Designing a minibinder against a Streptomyces HNH endonuclease family protein

The starting design was a 66-residue minibinder that rested a set of short strands and their neighboring loops against its target, an HNH endonuclease family protein from Streptomyces. Every structure and outcome described here reflects a computed view of the interface rather than a laboratory measurement.

Target sequence: MTSVVAARAEVLKEEVVVAPVREVGCKLSGGRWYSAYDNQYIDGPAAPGIDHFVPLAEAWDSGASQWSPAERQAYANDLDAARSLIAVSAKTSRSKADQDPTTWLPPFEGYRCQYIADWIVTKIRWQLSIDTTGKSALAEAAAGCANAPVGVPLAR

Starting binder sequence: EPEVVDLDDDNPGARRKGRRRYRRVDDAPPPDPDADPDEYRMPQMAPDGYLYRYDYRDGKWYRYEP

Computed backbone of the complex, before any changes:
């Protein structure tokens, strides 16, 4: 079973606001992360959860079931895009679980427009589908959001 | 037969579109005892081609079987 432990460590390193320090006994102390899902700072010793922005099960249902095992692993460990993996509060990561925007949006409404954009960008990057219900939920949640062009570096 | 399992849901009123089906895997090795429990909550794409999630409440891995 392939572990995402190395990807978690890299996301925590890339997204830290105040880096932790190593204490006696090889423990890490301190560190600060920002959780956009709930507009909270996470200060050590607590650690953020790492969220797949478009959950792995959603990707499976959106086309990844047809990929090779290696391609699915590349999706799960995609460190080449800023928002494929994101450090957020463990609470909101657990609350989101494998849900899509039909049933879950971030509780911080100030992040909603960016969340929708990042969801769509991730789907485009990996050529994943969005079903009719998901399109309706995204459109409704995007009401009032500014339109901006984006460049999407494709993964496949 | 796959079980419908509500893994790590801290929001018990939330509705899910198309509830996802997971089957318990009874013979999987235990997680690394030194690992942070939140690492166990990350779903994983395994080399065998399947998606797995760990439920810390019962100590079992679950395989996605839509």
């Amino acid at each position: 079973m392939t572990s995402v432990v190395a990807a978690r460590a890299e996301v925590l390193k890339e997204e830290v606001v105040v880096a932790p320090v190593r204490e006696v006994g090889c423990k890490l102390s301190g560190g600060r992360w920002y959780s956009a899902y709930d507009n909270q700072y996470i200060d050590g010793p607590a650690a953020p959860g790492i969220d797949h922005f478009v959950p792995l099960a959603e990707a499976w249902d959106s086309g990844a079931s047809q990929w090779s095992p290696a391609e699915r692993q590349a999706y799960a460990n995609d460190l080449d895009a800023a928002r494929s993996l994101i450090a957020v509060s463990a609470k909101t990561s657990r609350s989101k679980a494998d849900q899509d925007p039909t049933t879950w949006l971030p509780p911080f409404e100030g992040y909603r427009c960016q969340y929708i954009a990042d969801w769509i960008v991730t789907k485009i990057r990996w050529q994943l589908s969005i079903d009719t219900t998901g399109k309706s939920a995204l459109a409704e949640a995007a009401a009032g959001c500014a339109n901006a062009p984006v460049g999407v570096p494709l993964a496949r | 037969e796959p079980e419908v399992v509500d893994l790590d849901d801290d929001n018990p009123g939330a509705r899910r579109k198309g509830r996802r089906r997971y089957r318990r895997v009874d013979d999987a090795p235990p997680p690394d005892p030194d690992a942070d429990p939140d690492e166990y909550r990350m779903p994983q794409m395994a080399p065998d081609g399947y998606l797995y999630r760990y439920d810390y409440r019962d100590g079992k891995w679950y395989r996605y079987e839509p």

Binder residues Met45, Leu51, Tyr64 and Pro66 covered a largely nonpolar helical surface around target Leu56, Ala57 and Trp60. Beside them, binder Arg20 formed salt bridges with target Glu58, Asp61 and Asp98, while the backbone of binder Gly49 hydrogen-bonded to target Arg72. Each variant was made from the best design so far, the incumbent, and compared with it. Below, residues belong to the binder unless marked as the target's.

The first variant combined Val4→Leu, Pro30→Leu and Met42→Lys, and was predicted to improve binding. In its loop, Met42 had packed against target Val4, Arg8 and Ile50. The lysine, in a shifted pose, instead formed a salt bridge with target Asp51 and a hydrogen bond with target Ser93, both natural partners for an amino group. Leu30 only grazed the target, and Leu4 made no lasting contact. No single mutation could be credited, and all three passed into the new incumbent.

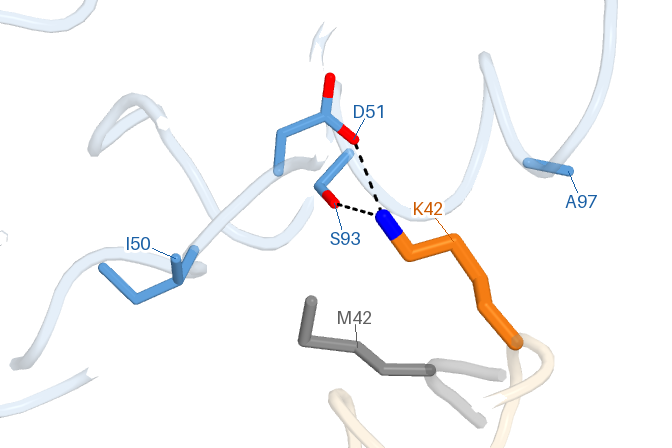
Met42→Lys with the old binder laid onto the new pose, showing the old side chain in gray, the new in orange, and target Ile50, Asp51, Ser93 and Ala97 in blue. The close-ups each come from a single predicted structure, whose polar contacts are dashed; a bond that most other predictions lack is treated as absent in the text.

Leu51→Asp was strongly disfavored by the calculation. From the third strand, the leucine had lain against target Leu56 and Trp60. The aspartate still touched target Leu56 and hydrogen-bonded to the backbone of target Ala57, but lost the tryptophan. That bond probably could not repay the cost of stripping water from a carboxylate on so nonpolar a surface, and the leucine stayed.

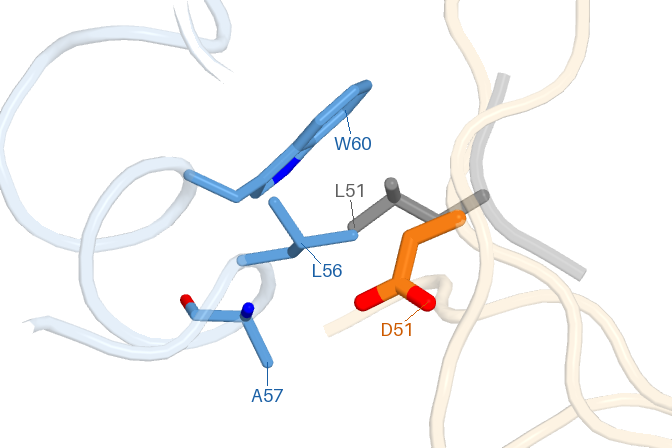
Leu51→Asp beside target Leu56, Ala57 and Trp60.

Gly13→Asp together with Lys42→Met left predicted binding about the same. The methionine gave up the polar bonds to target Asp51 and Ser93 and leaned on target Ala97. Loop position 13, previously in only faint contact, gained hydrogen bonds to target Ser95 and Gln99. Gains and losses may have balanced, or neither mutation may have mattered much. The incumbent was kept.

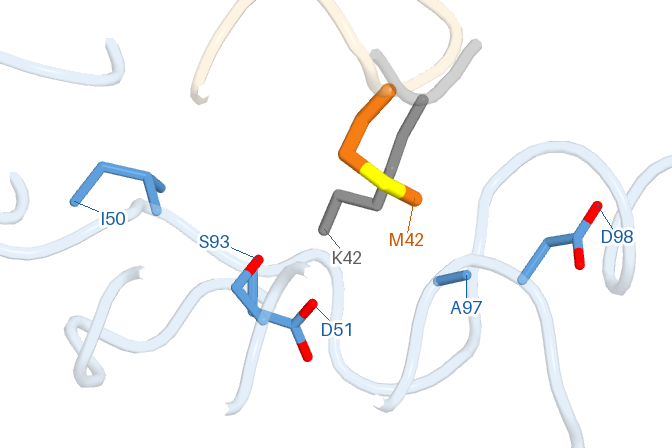
Lys42→Met with target Ile50, Asp51, Ser93, Ala97 and Asp98.

Lys42→Phe, made alone, was computed to be roughly neutral. The ring packed against target Arg94 and Ala97 in place of the lysine's salt bridge and hydrogen bond. In this background, nonpolar packing could apparently stand in for the polar contacts, so the charge was not essential. Lys42 remained.

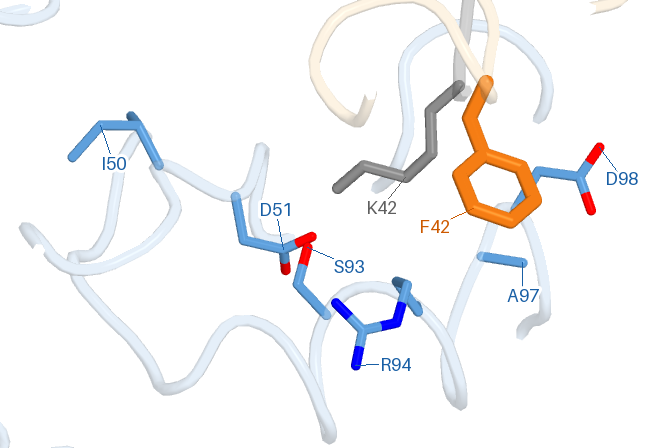
Lys42→Phe among target Asp51, Ser93, Arg94 and Ala97.

The calculation favored the pair Asn11→Leu and Glu39→Arg. Asn11 had hydrogen-bonded to target Asp98 and Glu39 had brushed target Val4 and Arg8, yet neither new loop residue held a steady contact. The pose shifted, and Lys17 traded a salt bridge with target Glu58 for packing against target Thr133. These contacts did not explain the gain. Both mutations were carried forward.

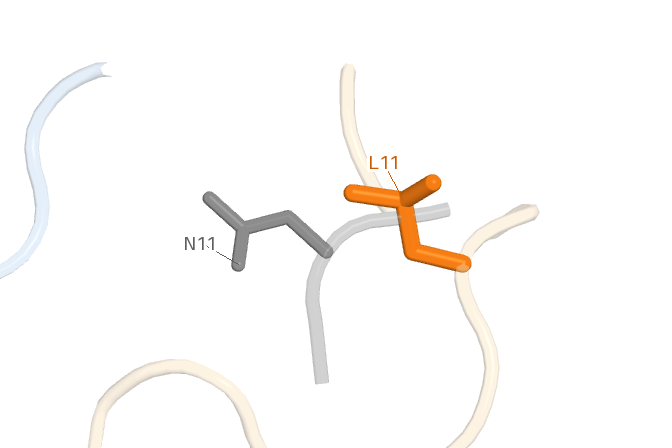
Asn11→Leu with the old binder laid onto the new pose and no target residue near enough to draw.

Ala46→Ser with Tyr64→Arg was expected to reduce affinity. On the fourth strand, Tyr64 had spread across target Ala57, Trp60 and Asp61 and hydrogen-bonded to that aspartate. The arginine kept the tryptophan contact and formed a salt bridge with the aspartate, while Ser46 added a backbone hydrogen bond to target Gln73. However, the binder moved, and Arg20 lost target Ala57 and Glu58. A charge pair may have been a poor substitute for the broad ring, although the two mutations were not separated. Neither was kept.

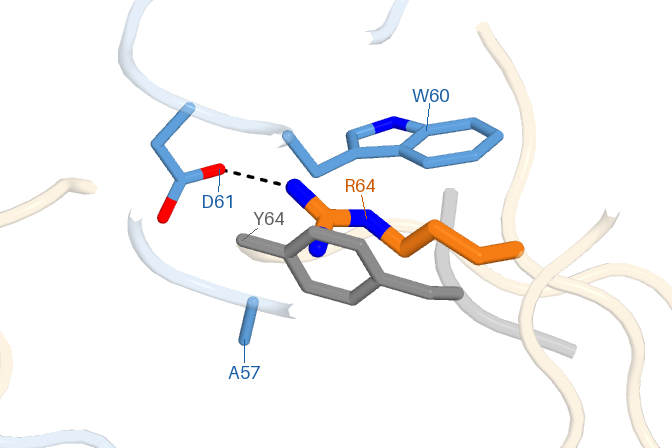
Tyr64→Arg against target Ala57, Trp60 and Asp61.

Tyr64→Asp was computed to be unfavorable. Of the tyrosine's contacts only that with target Trp60 survived, and the pose shifted. This single mutation suggested that the site suits a ring able to pack and donate a hydrogen bond at once. A carboxylate near target Asp61 may also have been repelled, and the tyrosine was retained.

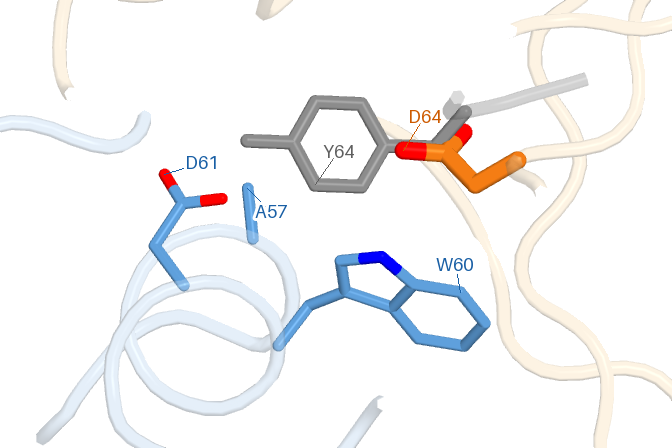
Tyr64→Asp against target Ala57, Trp60 and Asp61.

A variant carrying Arg20→Met, Asp38→Ile and Tyr50→Phe was predicted to impair binding severely. Arg20 had reached from its loop into the acidic cluster of target Glu58, Asp61 and Asp98, whereas the uncharged methionine found no stable partner. Phe50 lay against target Trp60 as the tyrosine had, and Ile38 scarcely reached target Arg94. The lost salt bridges were the likeliest cause, though the other mutations may have contributed. The variant was discarded.

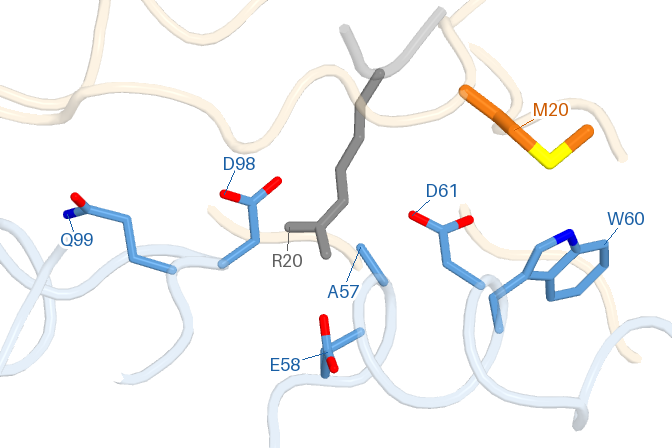
Arg20→Met with target Ala57, Glu58, Trp60, Asp61, Asp98 and Gln99.

The calculation heavily disfavored Met45→Trp. The flexible methionine on the second strand had fitted against target Arg72, Gln73 and Ala76. The tryptophan reached a different set of neighbors, including target Leu56, Trp60 and Tyr75, but the binder shifted, Tyr50 came off target Trp60, and Pro47 lost its backbone hydrogen bond to target Gln73. The rigid indole seemed to make room for itself at the expense of the surrounding interface, so Met45 stayed.

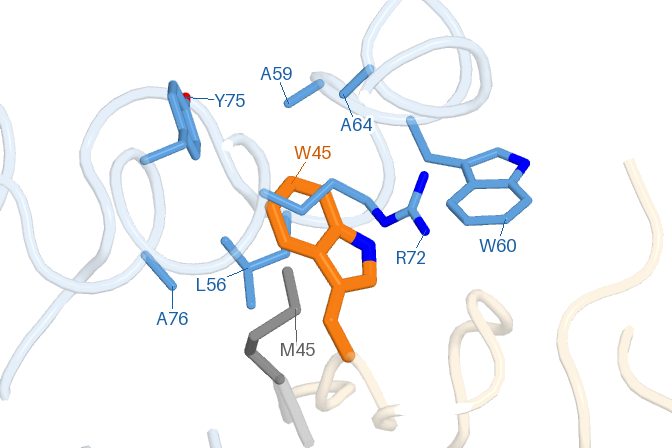
Met45→Trp among target Leu56, Trp60, Arg72, Tyr75 and Ala76.

Arg15→Trp, Asp38→Ile and Pro43→Ile together were expected to reduce affinity sharply. Position 15 lost its backbone hydrogen bond to target Thr103, and the two isoleucines made only glancing contacts. In the altered pose, Arg20 also lost its salt bridge with target Glu58. Three loop positions had gained bulky nonpolar groups with little to pack against, and removing a proline may have loosened its loop, but the blame could not be divided. None was adopted.

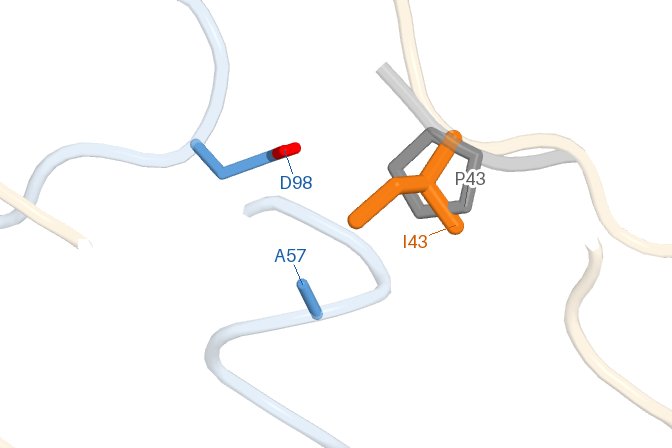
Pro43→Ile near target Ala57 and Asp98.

Gly49→Glu was computed to be highly unfavorable. The glycine, on the third strand, had made a backbone hydrogen bond to target Arg72. The variant could not be placed reliably on the target, so its contacts were unknown. Glycine permits close approaches and backbone angles that other residues resist, and either property might have been needed here. The incumbent stood.

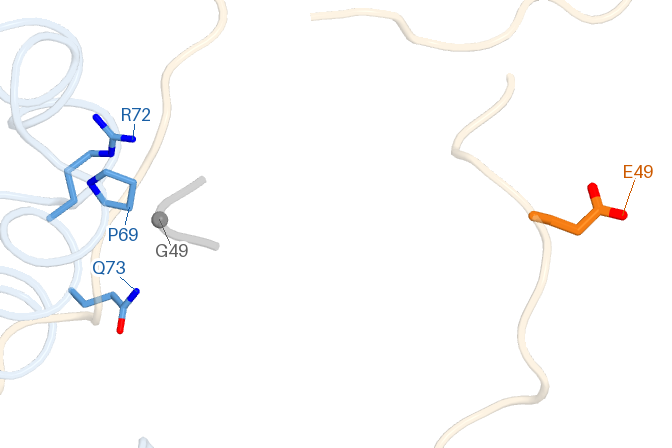
Gly49→Glu, with the variant laid onto the earlier design's pose, near target Pro69, Arg72 and Gln73.

The double mutation Arg16→Met and Arg20→Met was disfavored by the calculation. Arg16 had only skimmed target Thr103, and its replacement made no steady contact. Met20 touched target Asp61 but could form none of the arginine's salt bridges. Lys17 paired with target Glu58 as the pose shifted, apparently without making up the loss. The result again pointed toward position 20 without isolating it, and both arginines were kept.

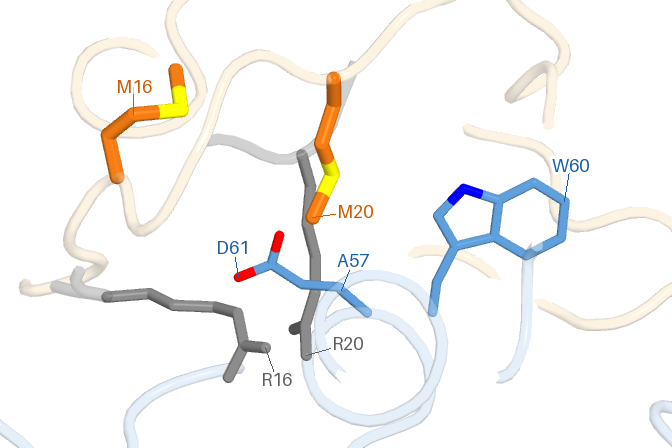
Arg20→Met and Arg16→Met with target Ala57, Trp60 and Asp61, the old binder laid onto the new pose.

Asp27→Glu was expected to enhance affinity. Neither residue made a steady contact with the target from this loop position, and the mutation merely added a methylene group. Elsewhere, Asp38 gained a salt bridge with target Arg8 and packing against target Gly49, while Lys17 moved from target Thr133 to target Asp131. An indirect effect on loop conformation was plausible, although the contacts did not reveal how it arose. This variant became the incumbent.

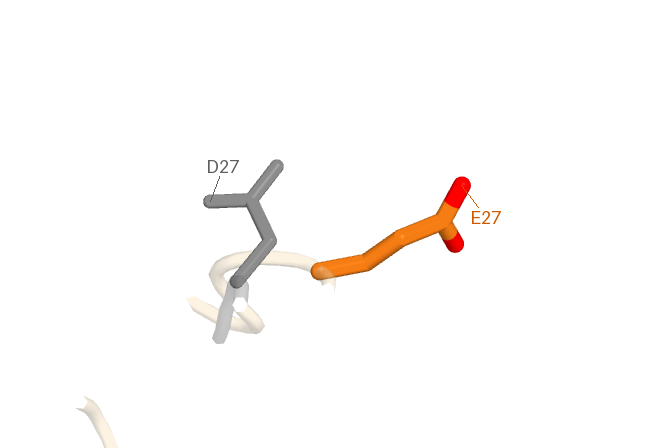
Asp27→Glu, with no target residue near enough to draw.

Arg20→Phe was predicted to impair binding. The ring settled against target Ala57, Trp60 and Asp61, but the salt bridges to the acidic cluster disappeared and the pose changed. Because this mutation came alone, it supported what the methionine variants had suggested: nonpolar packing at position 20 did not replace a positive group held among carboxylates. Arg20 was retained.

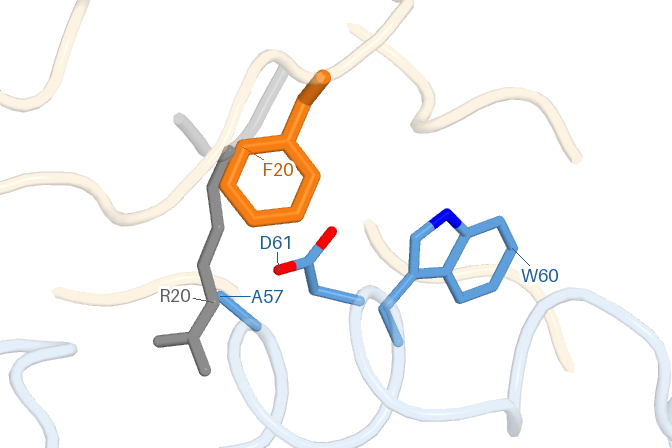
Arg20→Phe with target Ala57, Trp60 and Asp61, the old binder laid onto the new pose.

For Pro66→Asp, the computed effect was very unfavorable. The C-terminal proline had rested on target Trp60, a common pairing of proline and aromatic rings. The aspartate made only marginal contact with target Trp60 and Asp61, and Asp38 lost its hold on target Arg8, Gly49 and Ile50. Lost ring packing and added negative charge near an acidic residue probably both played a part. The proline stayed.

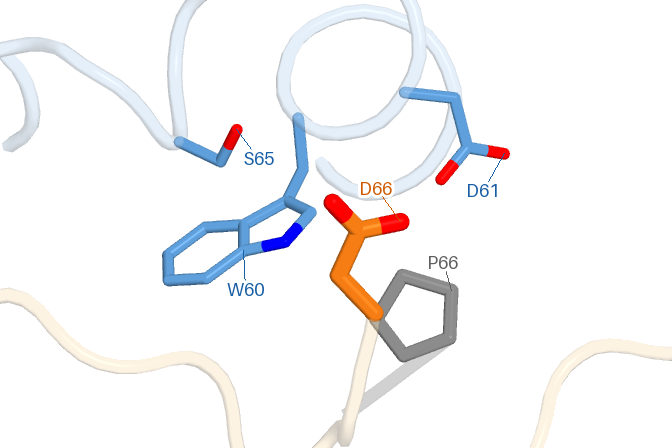
Pro66→Asp beside target Trp60, Asp61 and Ser65.

Combining Arg15→Leu, Leu30→Ser and Tyr50→Thr was expected to reduce affinity greatly. Leu15 lost the arginine's packing against target Gln99 and its backbone hydrogen bond to target Thr103. On the third strand, the short threonine hardly reached target Trp60, where the tyrosine had packed. Position 30 had no steady contact before or after. Weakening at either 15 or 50 could have accounted for the result, and the variant was set aside.

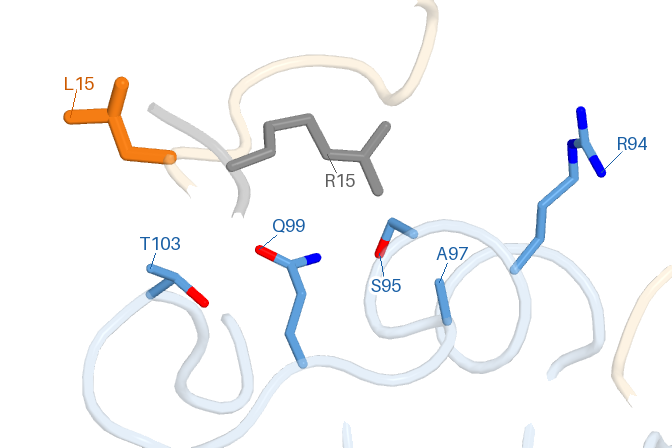
Arg15→Leu with target Arg94, Ser95, Ala97, Gln99 and Thr103.

The calculation disfavored the set Ala35→Arg, Gln44→Lys and Asp48→His. None of the original residues had been firmly engaged, and the same held for their replacements: Arg35 had no steady partner, Lys44 grazed target Leu56, and His48 grazed target Pro69 and Arg72. Packing was gained elsewhere by Lys42 and Met45 and lost by Lys17 and Pro43. The contacts offered no clear explanation, and the incumbent was unchanged.

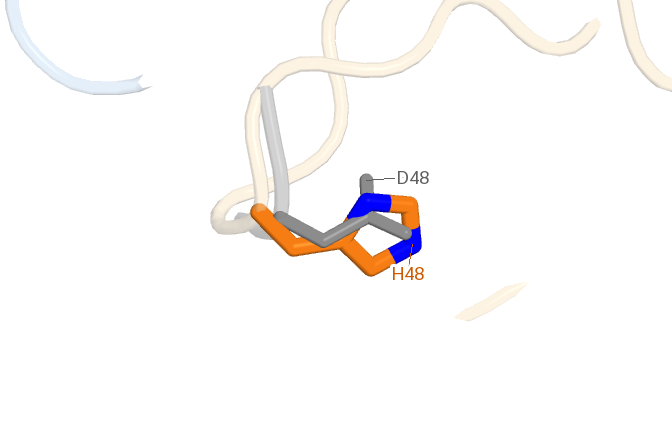
Asp48→His, with no target residue near enough to draw.

Gly13→Asp, Lys42→Met and Pro43→Leu were together predicted to impair binding severely. Met42 kept contact with target Ala97 but lost the bonds to target Asp51 and Ser93. Leu43 packed against target Ala57 as the proline had, and Asp13 only brushed target Gln99. The pose shifted, breaking the salt bridges from Arg20 to target Asp98 and from Asp38 to target Arg8. Since the first two mutations had earlier been neutral as a pair, suspicion fell on the loss of the proline's rigidity, although the incumbent had changed in the meantime. None of the three was kept.

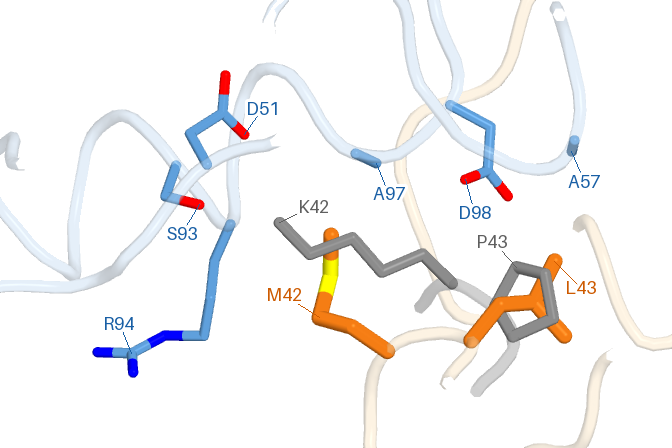
Lys42→Met and Pro43→Leu with target Asp51, Ala57, Ser93, Arg94, Ala97 and Asp98.

The best design overall therefore carried Val4→Leu, Asn11→Leu, Asp27→Glu, Pro30→Leu, Glu39→Arg and Met42→Lys. The calculation strongly favored it over the starting design, and its interface was predicted with confidence.

Final binder sequence: EPELVDLDDDLPGARRKGRRRYRRVDEAPLPDPDADPDRYRKPQMAPDGYLYRYDYRDGKWYRYEP

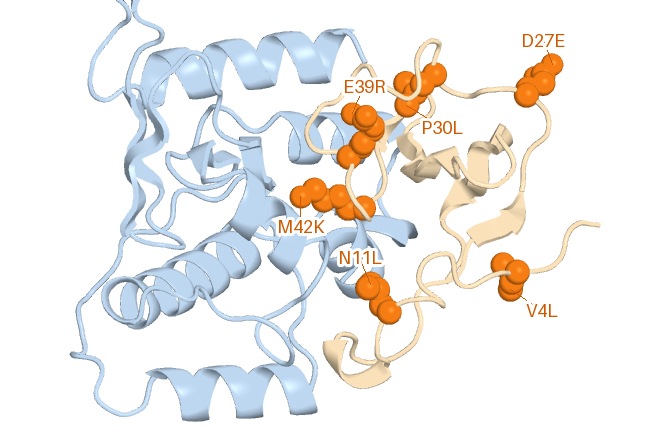
The whole final complex, with the target in pale blue, the binder in pale orange, and side chains that differ from the start as orange spheres.

Against this target, the predictions favored a binder that served two adjoining surfaces. The acidic cluster of target Glu58, Asp61 and Asp98 called for a long, positive side chain, supplied by Arg20, with Arg16 and Lys17 also pairing with target aspartates. The patch around target Leu56, Ala57 and Trp60 called for nonpolar and aromatic cover: leucine at 51, tyrosine at 64, proline at 66 and probably a ring at 50. Along the target helix bearing Arg72 and Gln73, the preferred fit was a flexible methionine at 45 and a glycine at 49. Lysine at 42 matched target Asp51 and Ser93, though phenylalanine did about as well when tried.

The predictions argued against acidic residues at 49, 51, 64 or 66, a nonpolar residue at 20 and the bulk of tryptophan at 45. Less certainly, they argued against replacing Arg15 or Pro43. Every favored variant left these positions intact and changed other loop residues, most of which made no steady contact with the target.